The target was RNA 2',3'-cyclic phosphodiesterase from Ignavibacteria bacterium.

Target sequence: MIIKSKLCILFLSQNFLTMRLFISLNPGANTLKKIAYVKDQLSDRIDILNTHFKHHIKWEQYSKFHMTLLFIGETDENRVNDIDKLLEKNVSNFLSSELHFQFKEYNAFPNMKYPRVLFLELTNQDGKVFSLSEKIETAMIEFGIKSDKKFYPHITLGRVKRDKKINLKNLDTSLNDFHSFTVSEFCLMKSVLTKFGSEYEILKRYAL

Starting minibinder sequence: RRRRRIFRKLLRVARRLAKKYPQFRKVLKKVEERGENFTEEDKDYIYDQIDEYLKSLDPGNMELVIEFLDLFFQM

Backbone model:
Amino acid sequence: MIIKSKLCILFLSQNFLTMRLFISLNPGANTLKKIAYVKDQLSDRIDILNTHFKHHIKWEQYSKFHMTLLFIGETDENRVNDIDKLLEKNVSNFLSSELHFQFKEYNAFPNMKYPRVLFLELTNQDGKVFSLSEKIETAMIEFGIKSDKKFYPHITLGRVKRDKKINLKNLDTSLNDFHSFTVSEFCLMKSVLTKFGSEYEILKRYAL
Amino acid sequence: RRRRRIFRKLLRVARRLAKKYPQFRKVLKKVEERGENFTEEDKDYIYDQIDEYLKSLDPGNMELVIEFLDLFFQM
Repeated sequence: MIIKSKLCILFLSQNFLTMRLFISLNPGANTLKKIAYVKDQLSDRIDILNTHFKHHIKWEQYSKFHMTLLFIGETDENRVNDIDKLLEKNVSNFLSSELHFQFKEYNAFPNMKYPRVLFLELTNQDGKVFSLSEKIETAMIEFGIKSDKKFYPHITLGRVKRDKKINLKNLDTSLNDFHSFTVSEFCLMKSVLTKFGSEYEILKRYAL
Repeated sequence: RRRRRIFRKLLRVARRLAKKYPQFRKVLKKVEERGENFTEEDKDYIYDQIDEYLKSLDPGNMELVIEFLDLFFQM
């Protein structure tokens, strides 16, 4: 029983792969086009600010835009089915409604003076995305997976290249136009780091 | 030597980060394992991990992460 479970864990650790997992909201095709348009505007502003910077940024491919709800991290492959069942049982249909978002402004992690990750900040009209994030976090803690990350609604637009340093302190971060979108599902995602950047796979979809 | 001095500072900052932010512990482990001889794959891993958890840091606590990045950039 306990010995059997411990032996199983040791065996899997010796022979087995891990997956890098996260939970996301994935915009639909029309919204991906809106995000790509907004990203291109940011790229143009950065180029006007300093033409050297355009070569220091790796822009996200439009098909990869998403909003991370919870980063899970490296997880033994044999735990993925249990995570799926947990999300299906405890989180799927929790809101019983779609989520509504507005584009807010450009921003960067850690900040615009030392940007590493360039992103589009979002607002959620009724704050329900924070309730969803909390529900997911609570479910993961009960399963024994703890996240130390604070949820911050955003969509990554690009990343400053590994060995490059830029300063965007004086960049205008306001958006030219109003944009909004909705989502009706969340996803369990796999991430693989390659020499060309991260590649993503949808493992499972869940109704909001 | 300069590289060794930078690495010693980097290790100290990484330890402070891991103490304050448990999610930084994976990065600290990689820094300790490699010493001053990071491979290109180690650098890719470390930057990816830092970029990912930067998404969750409060703005008021970013100075130590920026210090780590400035030191690591020199490695």

Every structure described here, and every judgment about binding, came from computational prediction rather than measurement.

## Mutant 1

K29R + M62P + D70E was expected to leave binding about the same, so the starting design remained the baseline. Binder position 29 made no lasting contact either way, and Pro62 rested on the target's Pro110 as methionine had. In helix 4, Glu70 kept the aspartate's salt bridge to target Lys165 and added a hydrogen bond to target Tyr114, with no evident net gain.

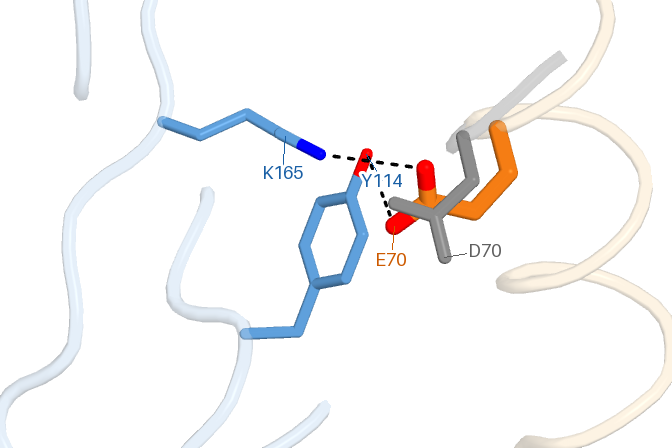
D70E beside target Tyr114 and Lys165, with the old side chain in gray, the new one in orange and target residues in blue. Dashes in these pictures mark polar contacts in a single prediction; some don't hold up in repeat predictions, and the text doesn't count them.

## Mutant 2

K43L + E52A + F73L was expected to hurt binding badly and was dropped. In the baseline, binder Lys43 lay against target Arg162, Glu52 against target Phe71, and Phe73 along the target loop from Asp163 to Lys165. Trimming these side chains may have removed too much support, but the mutant could not be placed reliably on the target.

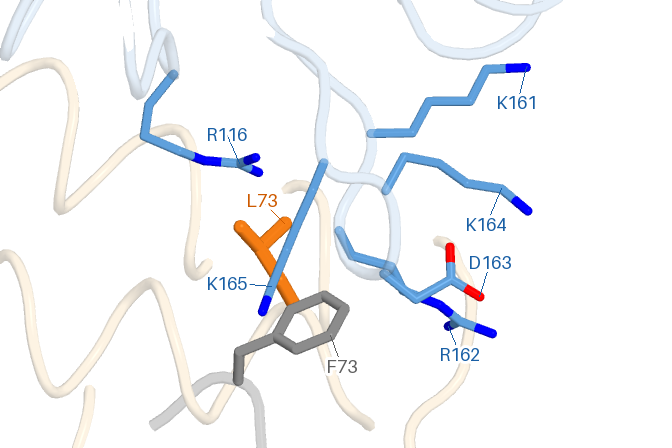
F73L with target Arg116 and the stretch from Lys161 to Lys165.

## Mutant 3

E52D + L54Y + L69P was also expected to hurt greatly, and the baseline stood. Binder Leu54 had nestled against target Phe109, Pro110 and Arg116, and Leu69 against target Tyr114 and Arg116. No trustworthy complex emerged. Tyrosine may have fitted the first site poorly and proline probably disrupted helix 4, while the effect of shortening binder Glu52 could not be separated.

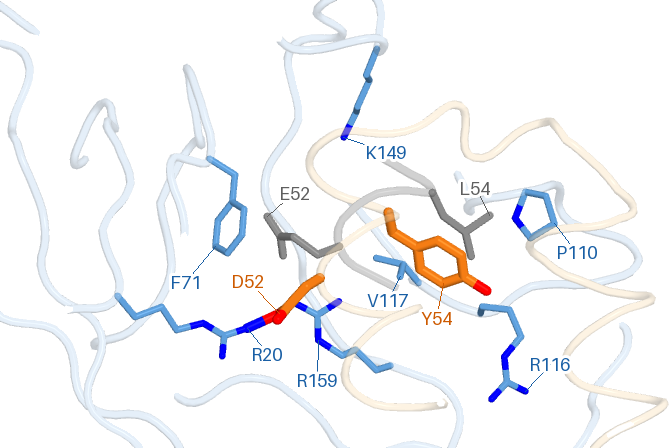
L54Y and E52D with target residues including Phe71, Pro110 and Arg116.

## Mutant 4

For P22L + Y47K + K55E, the expectation was a large loss of binding, and it was discarded. Its position on the target was uncertain. Binder Pro22 had only grazed target Asp148. Replacing binder Lys55 should have relieved repulsion from target Arg159, but Y47K put a positive charge where the tyrosine had lain against target Arg116 and Arg162, which may have outweighed any benefit.

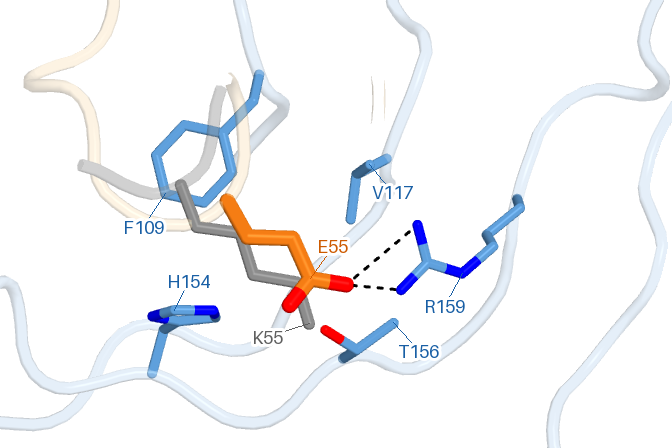
K55E with target Phe109, Val117, His154, Thr156 and Arg159.

## Mutant 5

Q23E + L54A + L69F was expected to hurt severely and was not kept. Again there was no dependable binding mode to inspect. Alanine at binder position 54 could hardly cover target Phe109 and Pro110 as leucine had, and Phe69 may have been too bulky beside target Tyr114. Binder Glu23 also risked repelling target Asp148.

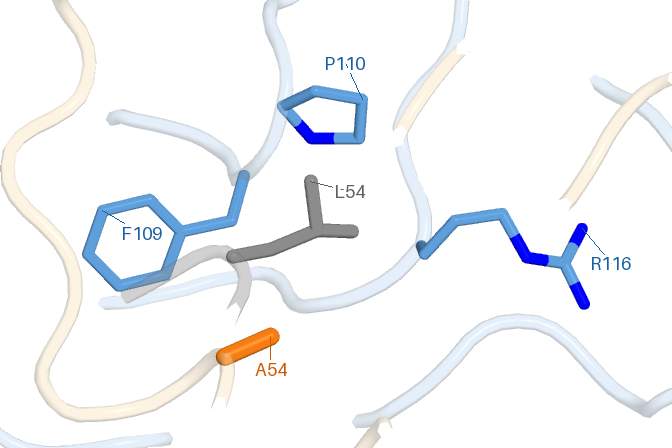
L54A with target Phe109, Pro110 and Arg116.

## Mutant 6

Q23S + L57G + P59R was expected to help and became the baseline. The binder's Ser23 hydrogen-bonded to target Asp148, which glutamine had only brushed. In the loop after helix 3, where neither old residue had held a contact, Gly57 lightly touched the target. Binder Arg59 lay against target Phe109 and Tyr152 and hydrogen-bonded to the backbone of Ala108 and Pro110.

Glycine's flexibility may have let the loop settle closer. Together, the swaps apparently outweighed the loss of a salt bridge between binder Asp51 and target Arg116.

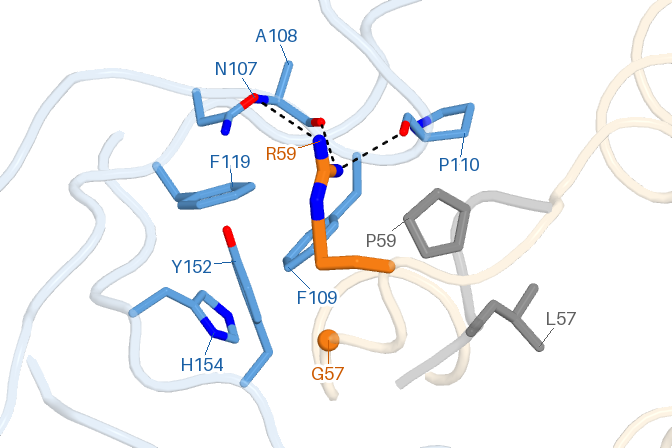
P59R and L57G with target residues including Ala108, Phe109, Pro110 and Tyr152.

## Mutant 7

Y53F + K55E + F73H was expected to help further, and all three swaps were carried forward. In helix 3, Glu55 formed a salt bridge with target Arg159, replacing lysine's like-charge encounter, although binder Asp51 gave up its own bridge to that arginine. Binder Phe53 added a backbone hydrogen bond to target Lys149, while His73 stayed on target Asp163 but left Arg116.

The charge reversal was the most plausible contributor. It had also appeared in mutant 4, suggesting that its companions or the older baseline accounted for that loss.

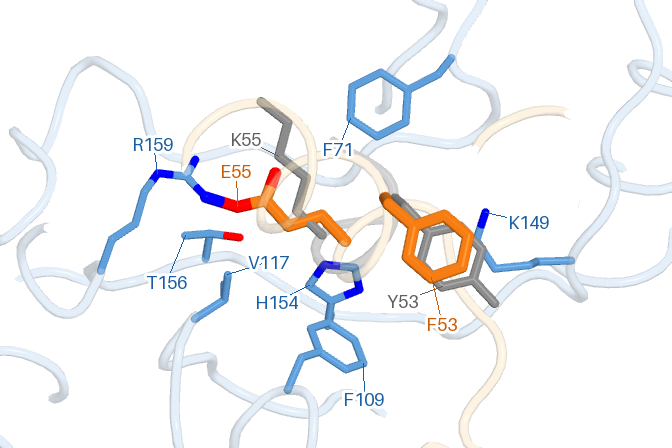
K55E and Y53F with target residues including Phe71, Val117, Lys149 and Arg159.

## Mutant 8

P22R + E40D + H73Q was expected to hurt, so the baseline was retained. Binder Glu40 had held target Arg162 through a salt bridge and a backbone hydrogen bond, whereas the shorter aspartate scarcely reached it. That loss may have outweighed new hydrogen bonds from binder Arg22 to target Asp148, and from Gln73 to target Tyr114 and the Lys164 backbone.

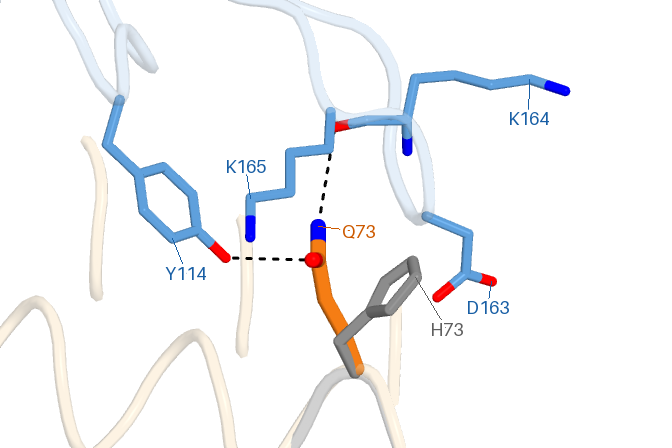
H73Q with target Tyr114, Asp163, Lys164 and Lys165.

## Mutant 9

With L17I + D58L + D70E, the swaps were expected to help, and this mutant became the baseline. The binder's Leu58 kept the backbone-to-backbone hydrogen bond with target Lys150 but leaned on Tyr152 instead of Lys149, a sensible pairing of a hydrocarbon with an aromatic ring. Nearby, binder Glu55 gained a hydrogen bond to target Thr156, and Arg59 a salt bridge to target Asp148.

Binder Ile17 stayed off the interface, and Glu70 repeated the aspartate's contacts. D58L therefore seemed the likeliest cause, though it was not tested alone.

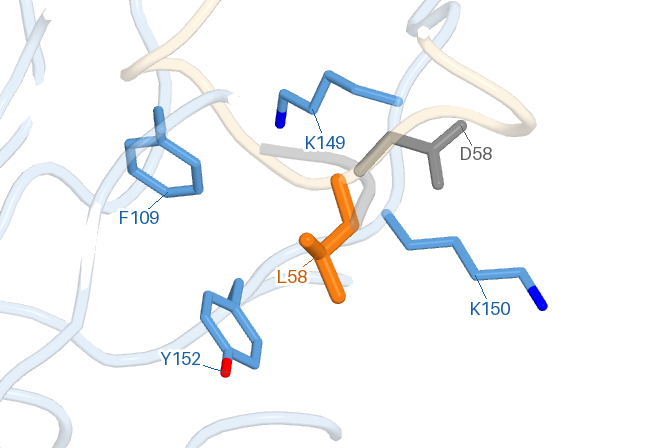
D58L with target Phe109, Lys149, Lys150 and Tyr152.

## Mutant 10

Y21F + Y47N + G57F was expected to hurt a great deal and was set aside. Binder Tyr47 had spread across target Arg116, Arg162 and Asp163, hydrogen-bonding to the last. Asparagine bonded to Arg116 but lost Asp163 and offered no ring for the arginines to lie against. Binder Phe57 made only glancing contacts and may have distorted its loop, since Leu58 lost its backbone bond to target Lys150. Binder Phe21 touched target Asp148 as before.

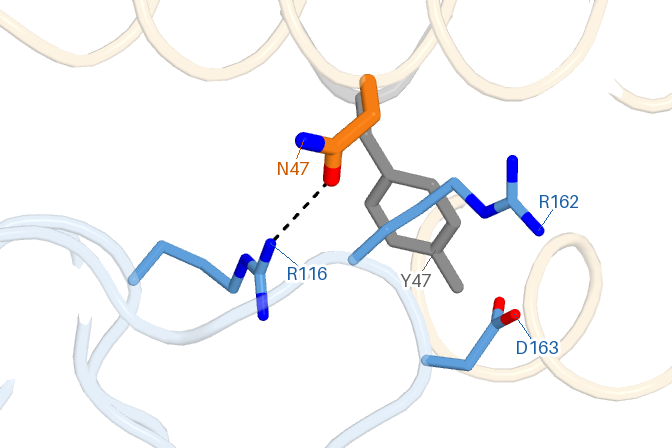
Y47N with target Arg116, Arg162 and Asp163.

## Mutant 11

The swaps K43Q + E52R + S56E, all in helix 3, were expected to hurt and were not adopted. Binder Glu52 had formed a salt bridge with target Arg20, so arginine there replaced attraction with repulsion. Binder Gln43 lost the lysine's contact with target Arg162. Binder Glu56 gained a salt bridge to target Lys149 but also approached the like-charged Asp148, which probably limited the compensation.

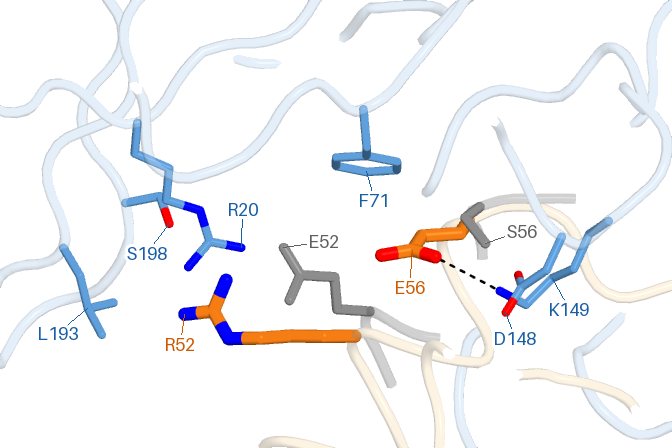
S56E and E52R with target residues including Arg20, Phe71, Asp148 and Lys149.

## Mutant 12

P22A + L58I + L69M was expected to hurt, leaving the baseline in place. Binder Ile58 still touched target Tyr152 but lost the backbone hydrogen bond to Lys150, perhaps because branching close to the main chain altered the loop. Binder Ala22 gained a backbone bond to target Asp148, and Met69 extended to target Pro110, apparently without making up the difference.

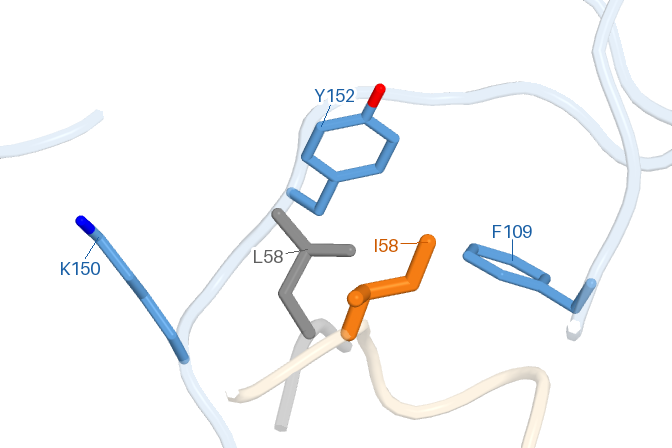
L58I with target Phe109, Lys150 and Tyr152.

## Mutant 13

Binding was expected to suffer with K26R + K43Y + E55L, which was dropped. Binder Leu55 retained contact with target Val117 but lost glutamate's salt bridge to Arg159, its hydrogen bonds to His154 and Thr156, and its contact with Phe109. Those losses offered the simplest explanation, since binder Tyr43 still lay against target Arg162 and Arg26 no longer sat near the like-charged target Arg20.

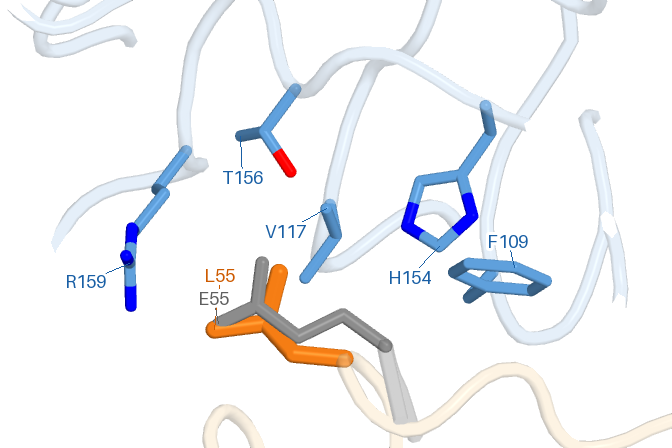
E55L with target Phe109, Val117, His154, Thr156 and Arg159.

## Mutant 14

E55T + L58M + M62S was likewise expected to hurt and was not kept. Binder Thr55 preserved the backbone hydrogen bond to target His154 but, being short and neutral, engaged neither Thr156 nor Arg159. Binder Met58 traded target Tyr152 and the Lys150 backbone bond for contact with Lys149, and Ser62 hardly reached target Pro110. Any of these losses could have contributed.

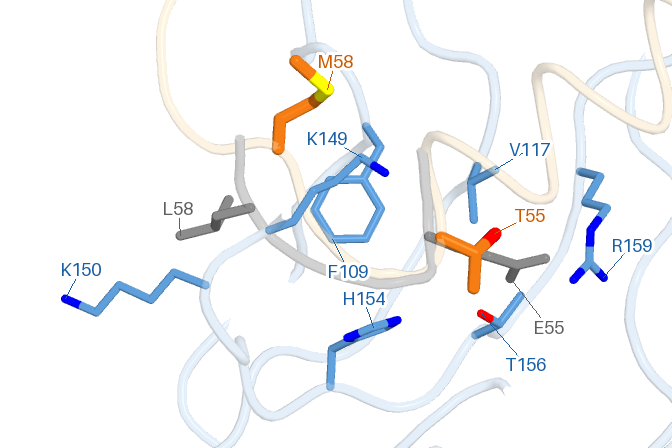
E55T and L58M with target residues including Lys149, Lys150, His154 and Arg159.

## Mutant 15

Y21E + E55Y + L58M was expected to hurt considerably, and the baseline held. Binder Tyr55 hydrogen-bonded to target Thr68 but abandoned all of the glutamate's partners, including Arg159. Binder Met58 had no stable contact, and Glu21 placed a negative charge beside target Asp148. Binder Lys43, Tyr47 and Asp51 also lost interactions, suggesting that helix 3 had shifted.

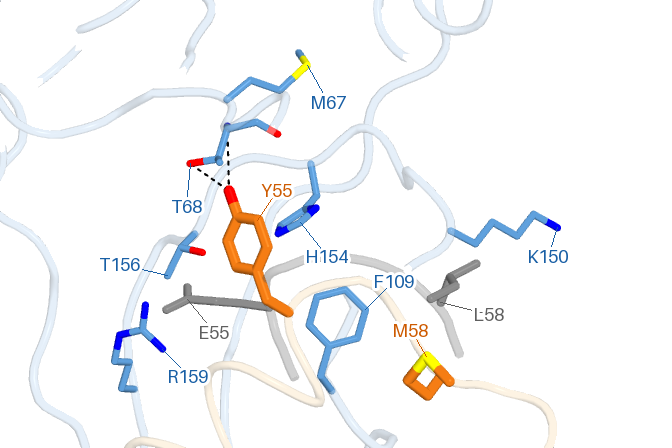
E55Y and L58M with target residues including Thr68, Lys150, His154 and Arg159.

## Mutant 16

D51R + L54Y + H73F was expected to hurt heavily and was discarded. The complex could not be modelled with confidence. Binder Asp51 had been paired with target Arg116, which arginine would be likely to repel, and Tyr54 may have crowded target Phe109 and Pro110. H73F, beside target Asp163, only restored a residue that earlier baselines had tolerated.

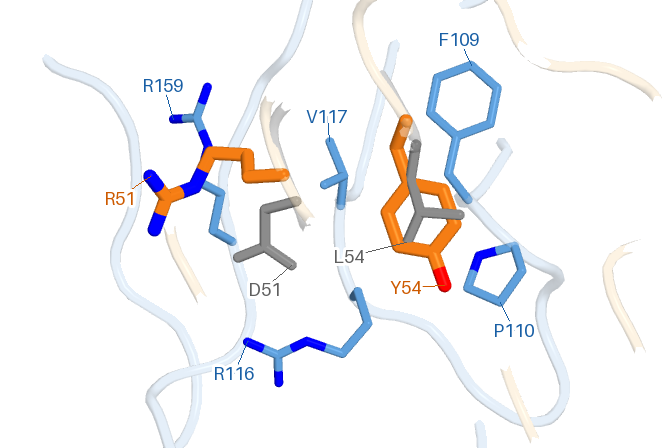
D51R and L54Y laid onto the earlier design's pose, with target Phe109, Pro110, Arg116, Val117 and Arg159.

## Mutant 17

P22K + K30F + I66V was expected to hurt and was not carried forward. Binder Val66 touched target Pro110 and Tyr114 as isoleucine had, Lys22 gained a backbone hydrogen bond to target Asp148, and position 30 remained off the interface. These local contacts did not explain the result, although binder Leu58 lost its backbone bond to target Lys150 and Lys43 slipped off target Arg162.

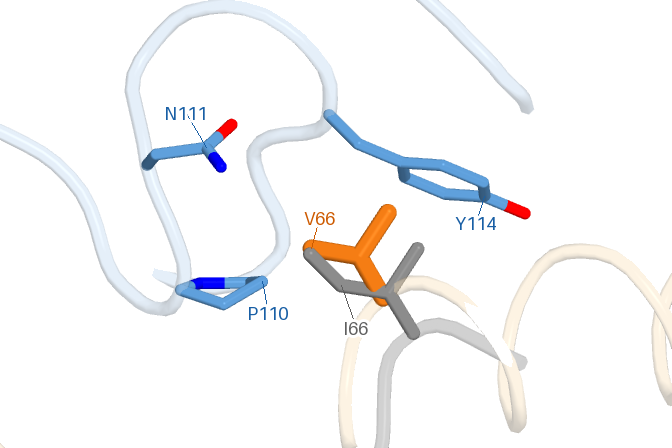
I66V with target Pro110, Asn111 and Tyr114.

## The resulting design

Mutant 9 was the best overall and was predicted to bind far better than the start, with a confidently modelled interface. It carried L17I + Q23S + Y53F + K55E + L57G + D58L + P59R + D70E + F73H.

Final sequence: RRRRRIFRKLLRVARRIAKKYPSFRKVLKKVEERGENFTEEDKDYIYDQIDEFLESGLRGNMELVIEFLELFHQM

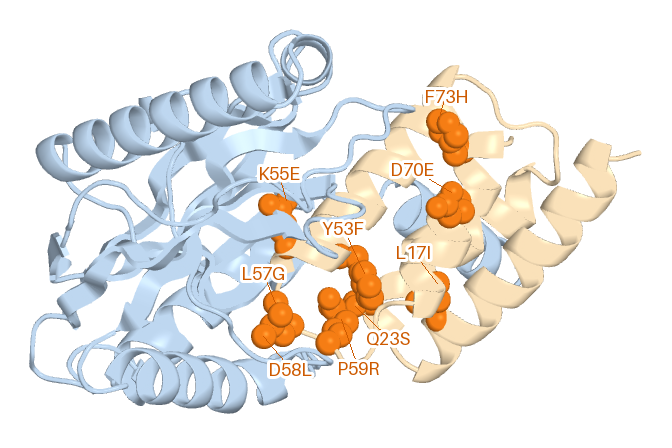
The whole final complex, with the target in pale blue, the binder in pale orange and side chains that differ from the start as orange spheres.

## What the target wanted

Because swaps always came in groups, the preferences at single positions remained inferences. The predictions chiefly favored an acidic face on binder helix 3, matched to the target's arginines: Glu40 and Asp44 for Arg162, Asp51 for Arg116, Glu52 for Arg20, and Glu55 for Arg159. Glutamate's reach and charge seemed especially useful at position 55, where every mutant carrying leucine, threonine or tyrosine fell behind.

Alongside those charges, the predictions favored an aromatic Tyr47 against target Arg116 and Arg162, and medium-sized hydrophobic side chains at binder positions 54, 62, 66 and 69 over the target patch of Phe109, Pro110 and Tyr114. An acid at binder position 70 paired with target Lys165. In the binder's loop, they favored a flexible Gly57 and a Leu58 that touched target Tyr152 while keeping its backbone bond to Lys150. Binder Arg59 and Ser23 complemented target Asp148.

The predictions argued against positive charges facing the target's arginines, acids at binder positions 21 and 23 near target Asp148, shortening Glu40, resizing Leu54 and putting proline inside helix 4. New hydrogen bonds elsewhere did not rescue mutants that had given up these central interactions.